Researcher: This site on glutaredoxin, a small redox protein, sets tyrosines and a cysteine among charged side chains. A binder has to cover aromatic surface while accommodating the charges around it. Here the target comes from a flowering plant, and the binder is a helical miniprotein of 83 residues.

The target sequence is MGSIFSSQKSKEEREMALNKAKETASSAPVVVFSKTYCGYCKRVKDLFNQLSAAYKVIELDEESDGADIQAALAEWTGQKTVPNVFIAGKHIGGCDSVLAKHQAGQLTSLLTDAGAIANNSAQL

The starting binder is QPLSPEERENLGQLIRFLEHMLKQYPSEDLKEAIAYIKRLGERGENPELLRRLIKINDEVMKDPDGDEEEAAKEIVKLVKANQ

This is the structural model for those sequences.
């Protein structure tokens, strides 16, 4: 009774979650998929706050479909963990990836080009 | 050594993790463990146990194959062993 229908329902749920993940990832200049209990997520948020960057947060532990969204992100991007960060709709990676770009002096220009912080290039 | 301000913030993250797990996997043992951890934090007692528990939370978060349910069970086990 439930084998084929269960498989069909699971596919539909996966497709819905995948579409939602992709739409959300493109919905703002910076999108952070996060969990409220994740210290690495806090480190990324703290860095964006320090840089005065606007960012949108999805707290997966507070979303009813958060586990489905996280699985969809893993299928789509290959990254299973949070934080899962997108800038200008492009997958940047997790905490280590964001911190590495910052330490390389690349993060501020990515954020400025995405429109997440005011363009301060005139300040040089 | 008492918990630092950063470690107290990490304790808050641990408690939120366990409360999330309690919602997904209701358990009297987990409920009691959460209450005990909160009391230790409030009284400034047994900071070394709290550091061990915080470390479990941090490790599961950074592990791509981390199993949150197993991490919560390990925390409950450690709490019971230290009561």
């Amino acid at each position: 009774m439930g084998s084929i229908f269960s498989s069909q329902k699971s596919k539909e749920e996966r497709e819905m979650a995948l579409n939602k993940a992709k739409e959300t990832a493109s919905s703002a200049p910076v999108v952070v998929f996060s969990k409220t209990y994740c210290g690495y997520c806090k480190r990324v948020k703290d860095l964006f706050n320090q840089l005065s960057a606007a960012y949108k947060v999805i707290e997966l532990d507070e979303e009813s479909d958060g586990a489905d969204i996280q699985a969809a992100l893993a299928e789509w991007t290959g990254q299973k963990t949070v934080p899962n960060v997108f800038i200008a709709g492009k997958h940047i990676g997790g905490c280590d990836s964001v911190l590495a770009k910052h330490q390389a002096g690349q993060l501020t220009s990515l954020l400025t080009d995405a429109g997440a912080i005011a363009n301060n290039s005139a300040q040089l | 050594q008492p918990l630092s301000p950063e470690e107290r913030e990490n304790l808050g993250q641990l408690i939120r993790f366990l409360e999330h797990m309690l919602k997904q996997y209701p358990s009297e043992d987990l409920k009691e463990a959460i209450a005990y951890i909160k009391r230790l934090g409030e009284r400034g007692e047994n900071p070394e146990l709290l550091r061990r528990l915080i470390k479990i939370n941090d490790e599961v978060m950074k592990d791509p194959d981390g199993d949150e349910e197993e991490a919560a069970k390990e925390i409950v086990k450690l709490v019971k062993a230290n009561q």

Modeller: All structures and effects on binding here are computed rather than measured, so they may be mistaken. Each mutant is compared with the reference, meaning the best design so far.

Researcher: What happens with the binder mutations F17->Q in helix 1 and E68->R in helix 4?

Modeller: The mutant is expected to be a far weaker binder and is dropped. In the reference, both residues lie against target Y37, and E68 also hydrogen-bonds to it and forms a salt bridge with target K35. The mutant cannot be placed reliably. Losing a ring and putting a positive charge near a lysine could both hurt.

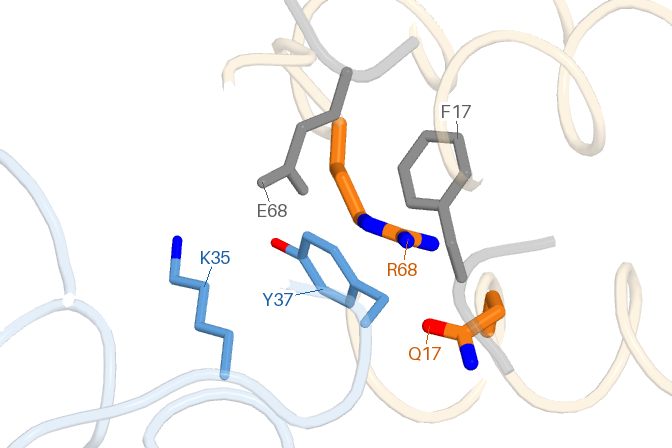
F17->Q and E68->R beside target K35 and Y37, with old side chains gray, new ones orange and target residues blue. Dashes in these pictures mark polar contacts in a single prediction; the text follows the consensus of the predictions, so the two can differ.

Researcher: What about Q13->F, in helix 1?

Modeller: This is expected to be a stronger binder, and it becomes the reference. Glutamine touches only target Y37, whereas phenylalanine also reaches C38, G39 and K42. The broad nonpolar ring probably covers this patch more fully, although binder H20 loses contact with target D61.

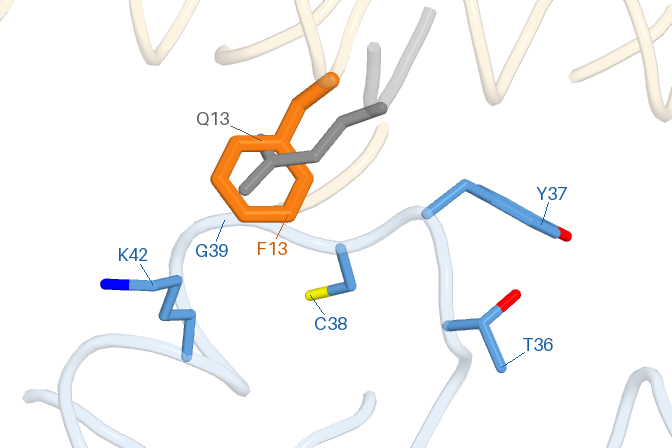
Q13->F with target T36, Y37, C38, G39 and K42.

Researcher: And H20->D in helix 1, with E45->R in a loop?

Modeller: A weaker binder is expected, so neither is kept. Like histidine, D20 rests against target Y37, and it adds a hydrogen bond there and a salt bridge to target K35. But binder E9 loses its salt bridge to target K42, and F13 loses target C38 and K42. Position 45 has no lasting contact either way. The losses may outweigh the local gains.

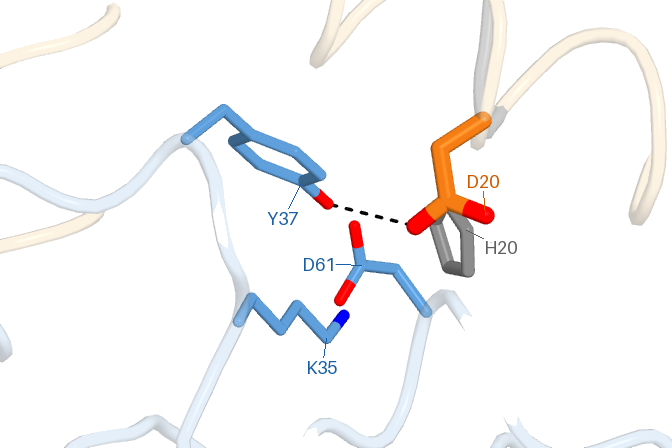
H20->D near target K35, Y37 and D61, with the old binder laid onto the new pose.

Researcher: What does E68->Q do alone?

Modeller: Predicted binding is about the same, and the reference keeps E68. Glutamine retains the hydrogen bond to target Y37, but gives up the packing against it and the salt bridge to target K35. That suggests the negative charge is dispensable here.

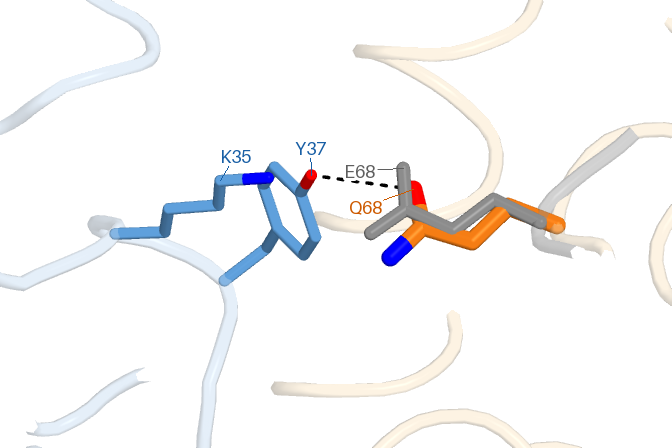
E68->Q beside target K35 and Y37.

Researcher: Suppose helix 1 takes R16->I and H20->M.

Modeller: That mutant is expected to be a much weaker binder, and the reference stands. Both positions touch target Y37 before and after, so the contacts do not explain the drop.

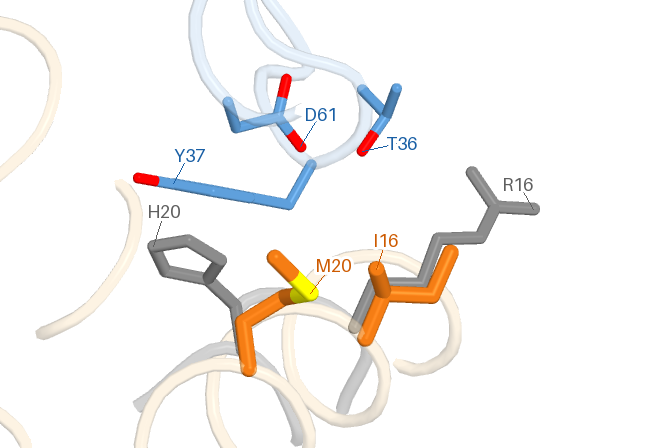
R16->I and H20->M with target T36, Y37 and D61.

Researcher: How about F13->W with F17->I?

Modeller: The prediction is a far weaker binder, so both phenylalanines stay. In the reference, F13 spans target Y37, C38, G39 and K42, while F17 meets Y37. No dependable arrangement emerges for the mutant. Tryptophan may be too bulky, or branched isoleucine a poor substitute for a flat ring.

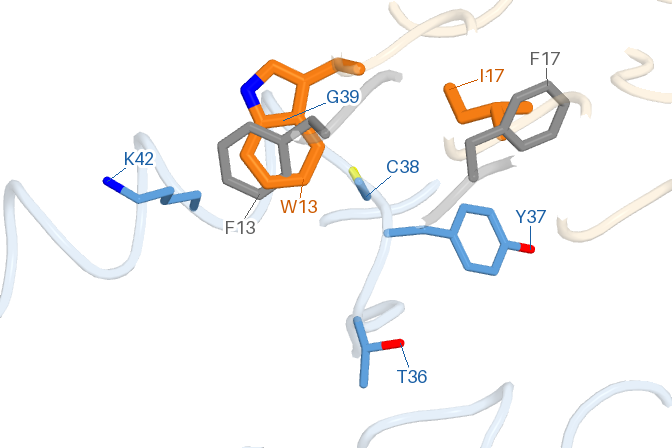
F13->W and F17->I with target T36, Y37, C38, G39 and K42.

Researcher: What comes of the loop mutations Q1->S and D67->S?

Modeller: Together they are expected to give a stronger binder, and both are carried forward. Neither position holds a steady contact with the target before or after, which leaves the gain unexplained.

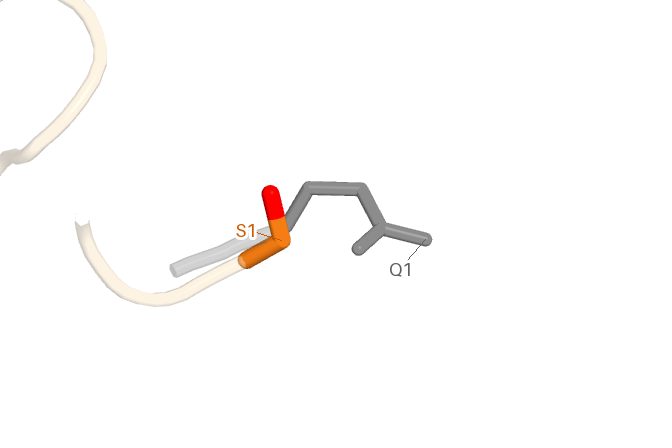
Q1->S, with no target residue near enough to draw.

Researcher: And E6->Q in helix 1, together with E68->W?

Modeller: A much weaker binder is predicted, and the pair is set aside. In the reference, E6 forms a salt bridge with target R43, and E68 engages target K35 and Y37. The mutant's placement is uncertain. Since neutral glutamine is tolerated at 68, tryptophan's bulk or the missing charge at 6 is a likelier cause than the missing charge at 68.

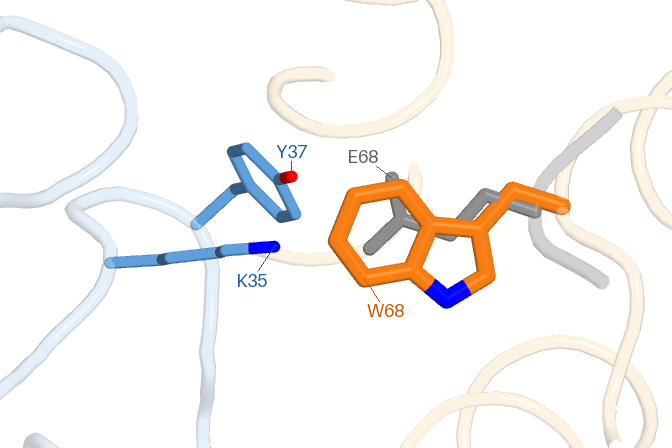
E68->W beside target K35 and Y37.

Researcher: What if the mutations are H20->N and E68->N?

Modeller: This is expected to be a far weaker binder, leaving the reference unchanged. There, H20 touches target Y37 and D61, while E68 links target Y37 and K35. The mutant has no trustworthy bound structure. Asparagine might be too short to preserve the contacts at either position.

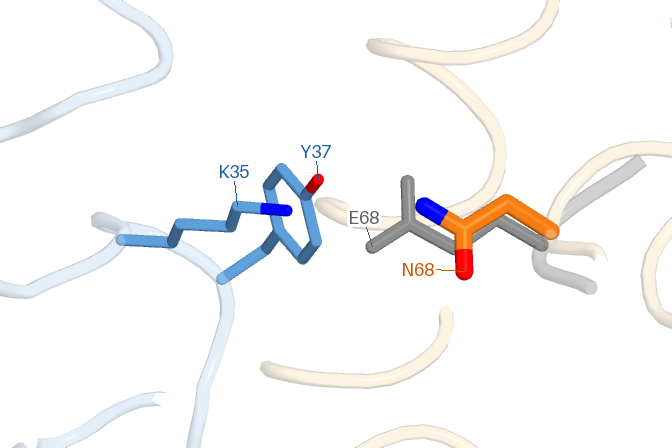
E68->N near target K35 and Y37, with the mutant laid onto the earlier design's pose.

Researcher: How does F13->V fare with M61->V, in helix 3?

Modeller: The mutant is predicted to bind far more weakly and is discarded. In the reference, F13 covers its patch beside target Y37, and M61 lies against target Y37 and Y40. Short, branched valines plausibly cannot reach as far, though the mutant's position is too uncertain to show this.

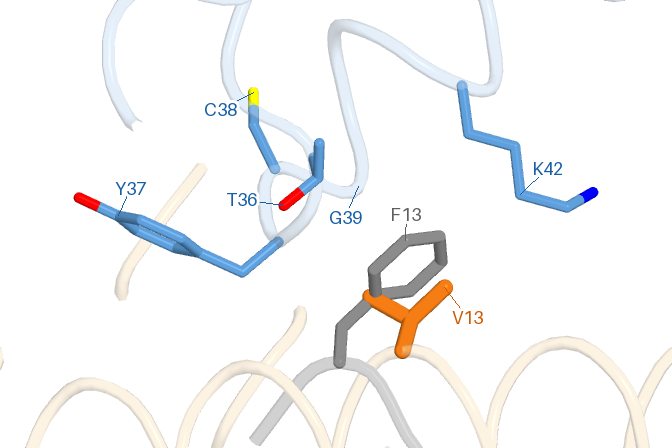
F13->V with target T36, Y37, C38, G39 and K42.

Researcher: What about F13->L with the loop mutation D63->G?

Modeller: It is expected to be a much weaker binder, so neither is adopted. Leucine keeps target Y37 but loses C38, G39 and K42. Position 63 only grazes target T81 in either form. Elsewhere, binder R16 gains contact with target T36, and binder D65 loses its salt bridge to target K80. Reduced coverage or a loop loosened by glycine could be responsible.

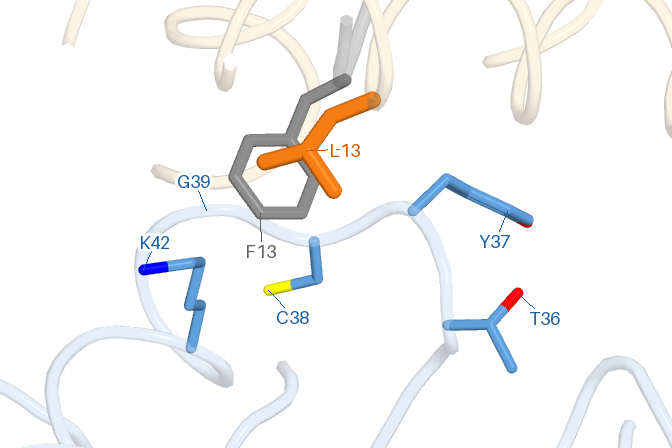
F13->L with target T36, Y37, C38, G39 and K42.

Researcher: And V60->N in helix 3, with D65->E in the following loop?

Modeller: A stronger binder is expected, and this becomes the reference. Position 60 has no stable target contact in either form. E65 lacks the salt bridge that D65 makes to target K80, while binder K62 gains one to target D96. That new pairing may help, but neither mutation can be credited alone.

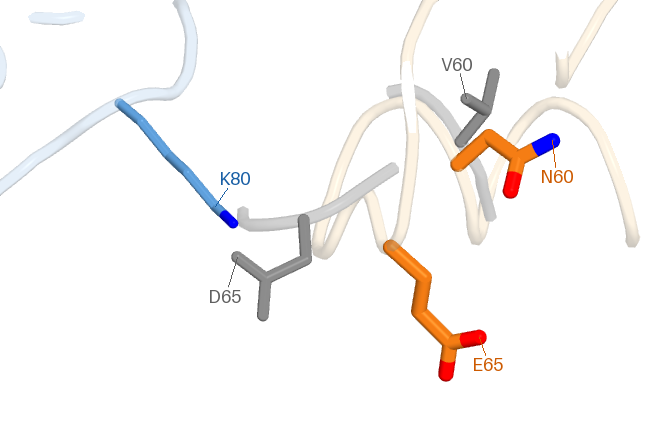
V60->N and D65->E with target K80.

Researcher: What happens when F13->L comes with N57->H, in helix 3?

Modeller: The mutant is expected to be a stronger binder and takes over as the reference. Leucine again keeps only target Y37. N57 has no steady contact in the outgoing reference, but histidine lies against target Y37 and hydrogen-bonds to its backbone. Binder R16 also gains target T36, M61 gains target C38, and E65 forms a salt bridge with target K80. Leucine is therefore workable at 13 in this setting, perhaps because these contacts make up for the lost coverage.

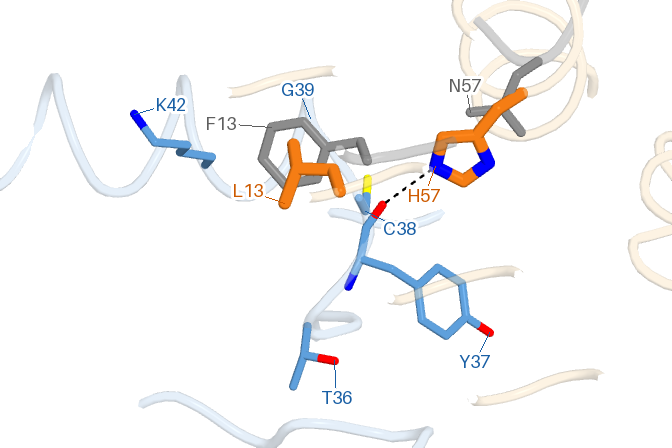
F13->L and N57->H with target T36, Y37, C38, G39 and K42.

Researcher: How about H20->E with K62->D, in helix 3?

Modeller: The pair is predicted to make a weaker binder and is not kept. E20 still touches target Y37, but puts a negative charge near target D61, which histidine contacts. D62 meets target Y40 as lysine does, yet binder M61 loses that ring. Charge repulsion and the lost packing are both plausible causes.

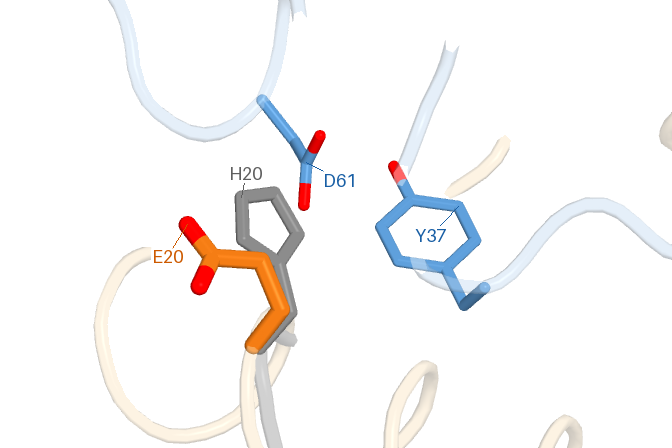
H20->E beside target Y37 and D61.

Researcher: What do F17->W and E65->R do?

Modeller: They are expected to yield a far weaker binder, so the reference holds. Tryptophan keeps phenylalanine's contact with target Y37, but binder E68 no longer nestles against that residue. R65 loses the salt bridge to target K80 and finds no steady partner. The larger ring may crowd its neighbours, and the lysine may repel arginine.

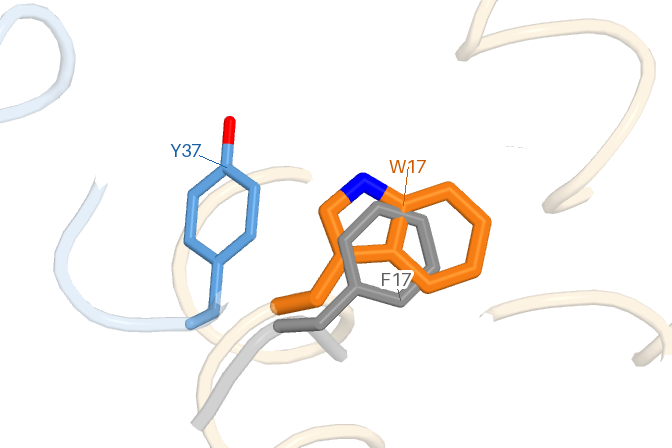
F17->W beside target Y37.

Researcher: And F17->V with H20->M?

Modeller: A much weaker binder is predicted, and both are rejected. Valine loses the contact with target Y37, and methionine only brushes that residue, where histidine meets both it and target D61. Binder D58 gains contact with target Y40, apparently too little to offset the thinner cover around Y37.

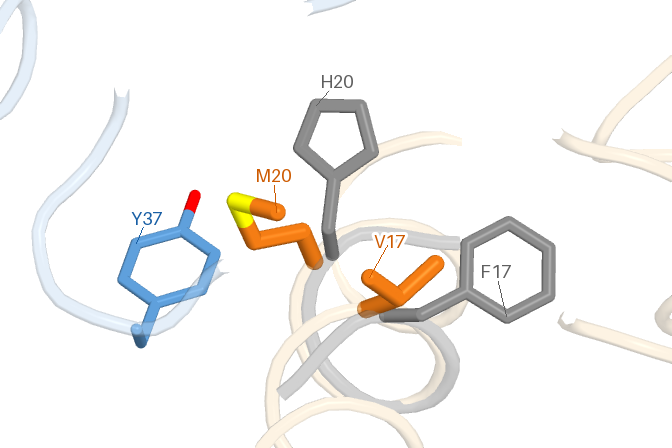
F17->V and H20->M near target Y37, with the old binder laid onto the new pose.

Researcher: Which design comes out best overall?

Modeller: It is the one carrying Q1->S, Q13->L by way of phenylalanine, N57->H, V60->N, D65->E and D67->S. It is expected to be a far stronger binder than the start, and its interface is modelled with confidence.

Its sequence is SPLSPEERENLGLLIRFLEHMLKQYPSEDLKEAIAYIKRLGERGENPELLRRLIKIHDENMKDPEGSEEEAAKEIVKLVKANQ

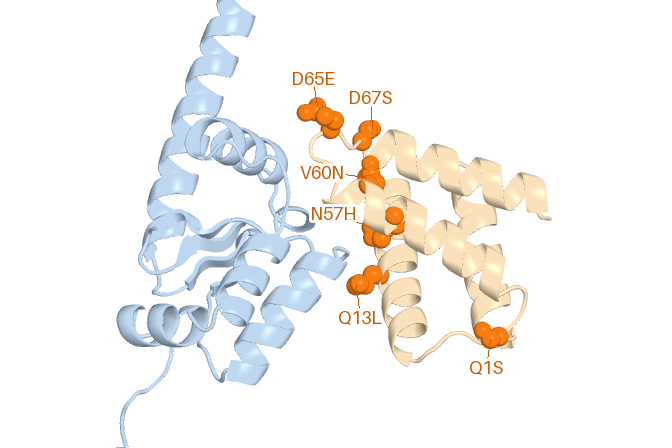
The whole final complex, with the target pale blue, the binder pale orange and side chains that differ from the start as orange spheres.

Researcher: So what does this target want from a binder?

Modeller: The predictions favor surrounding target Y37, here with binder L13, R16, F17, H20, H57, M61 and E68. Position 13 suits a sizeable nonpolar side chain: phenylalanine, or leucine when accompanied by a histidine at 57 that bonds to the target backbone. They also favor keeping phenylalanine at 17, histidine at 20 and a long, flexible methionine at 61 that reaches target C38 and Y40. At 68, glutamate and glutamine serve about equally, and both hydrogen-bond to Y37. Around the edge, acidic E9 and E65 pair with target K42 and K80, while K62 rests on target Y40 and P64 on target K80 and T81.

The predictions disfavor mutants with valine or tryptophan at 13, valine at 61, glycine at 63, or any of the tested replacements for F17 and H20, including an acid near target D61. The same goes for arginine at 65 or 68, near the target's lysines, and for tryptophan or asparagine at 68. All these warnings come from paired mutations, so each one's share of the blame remains uncertain.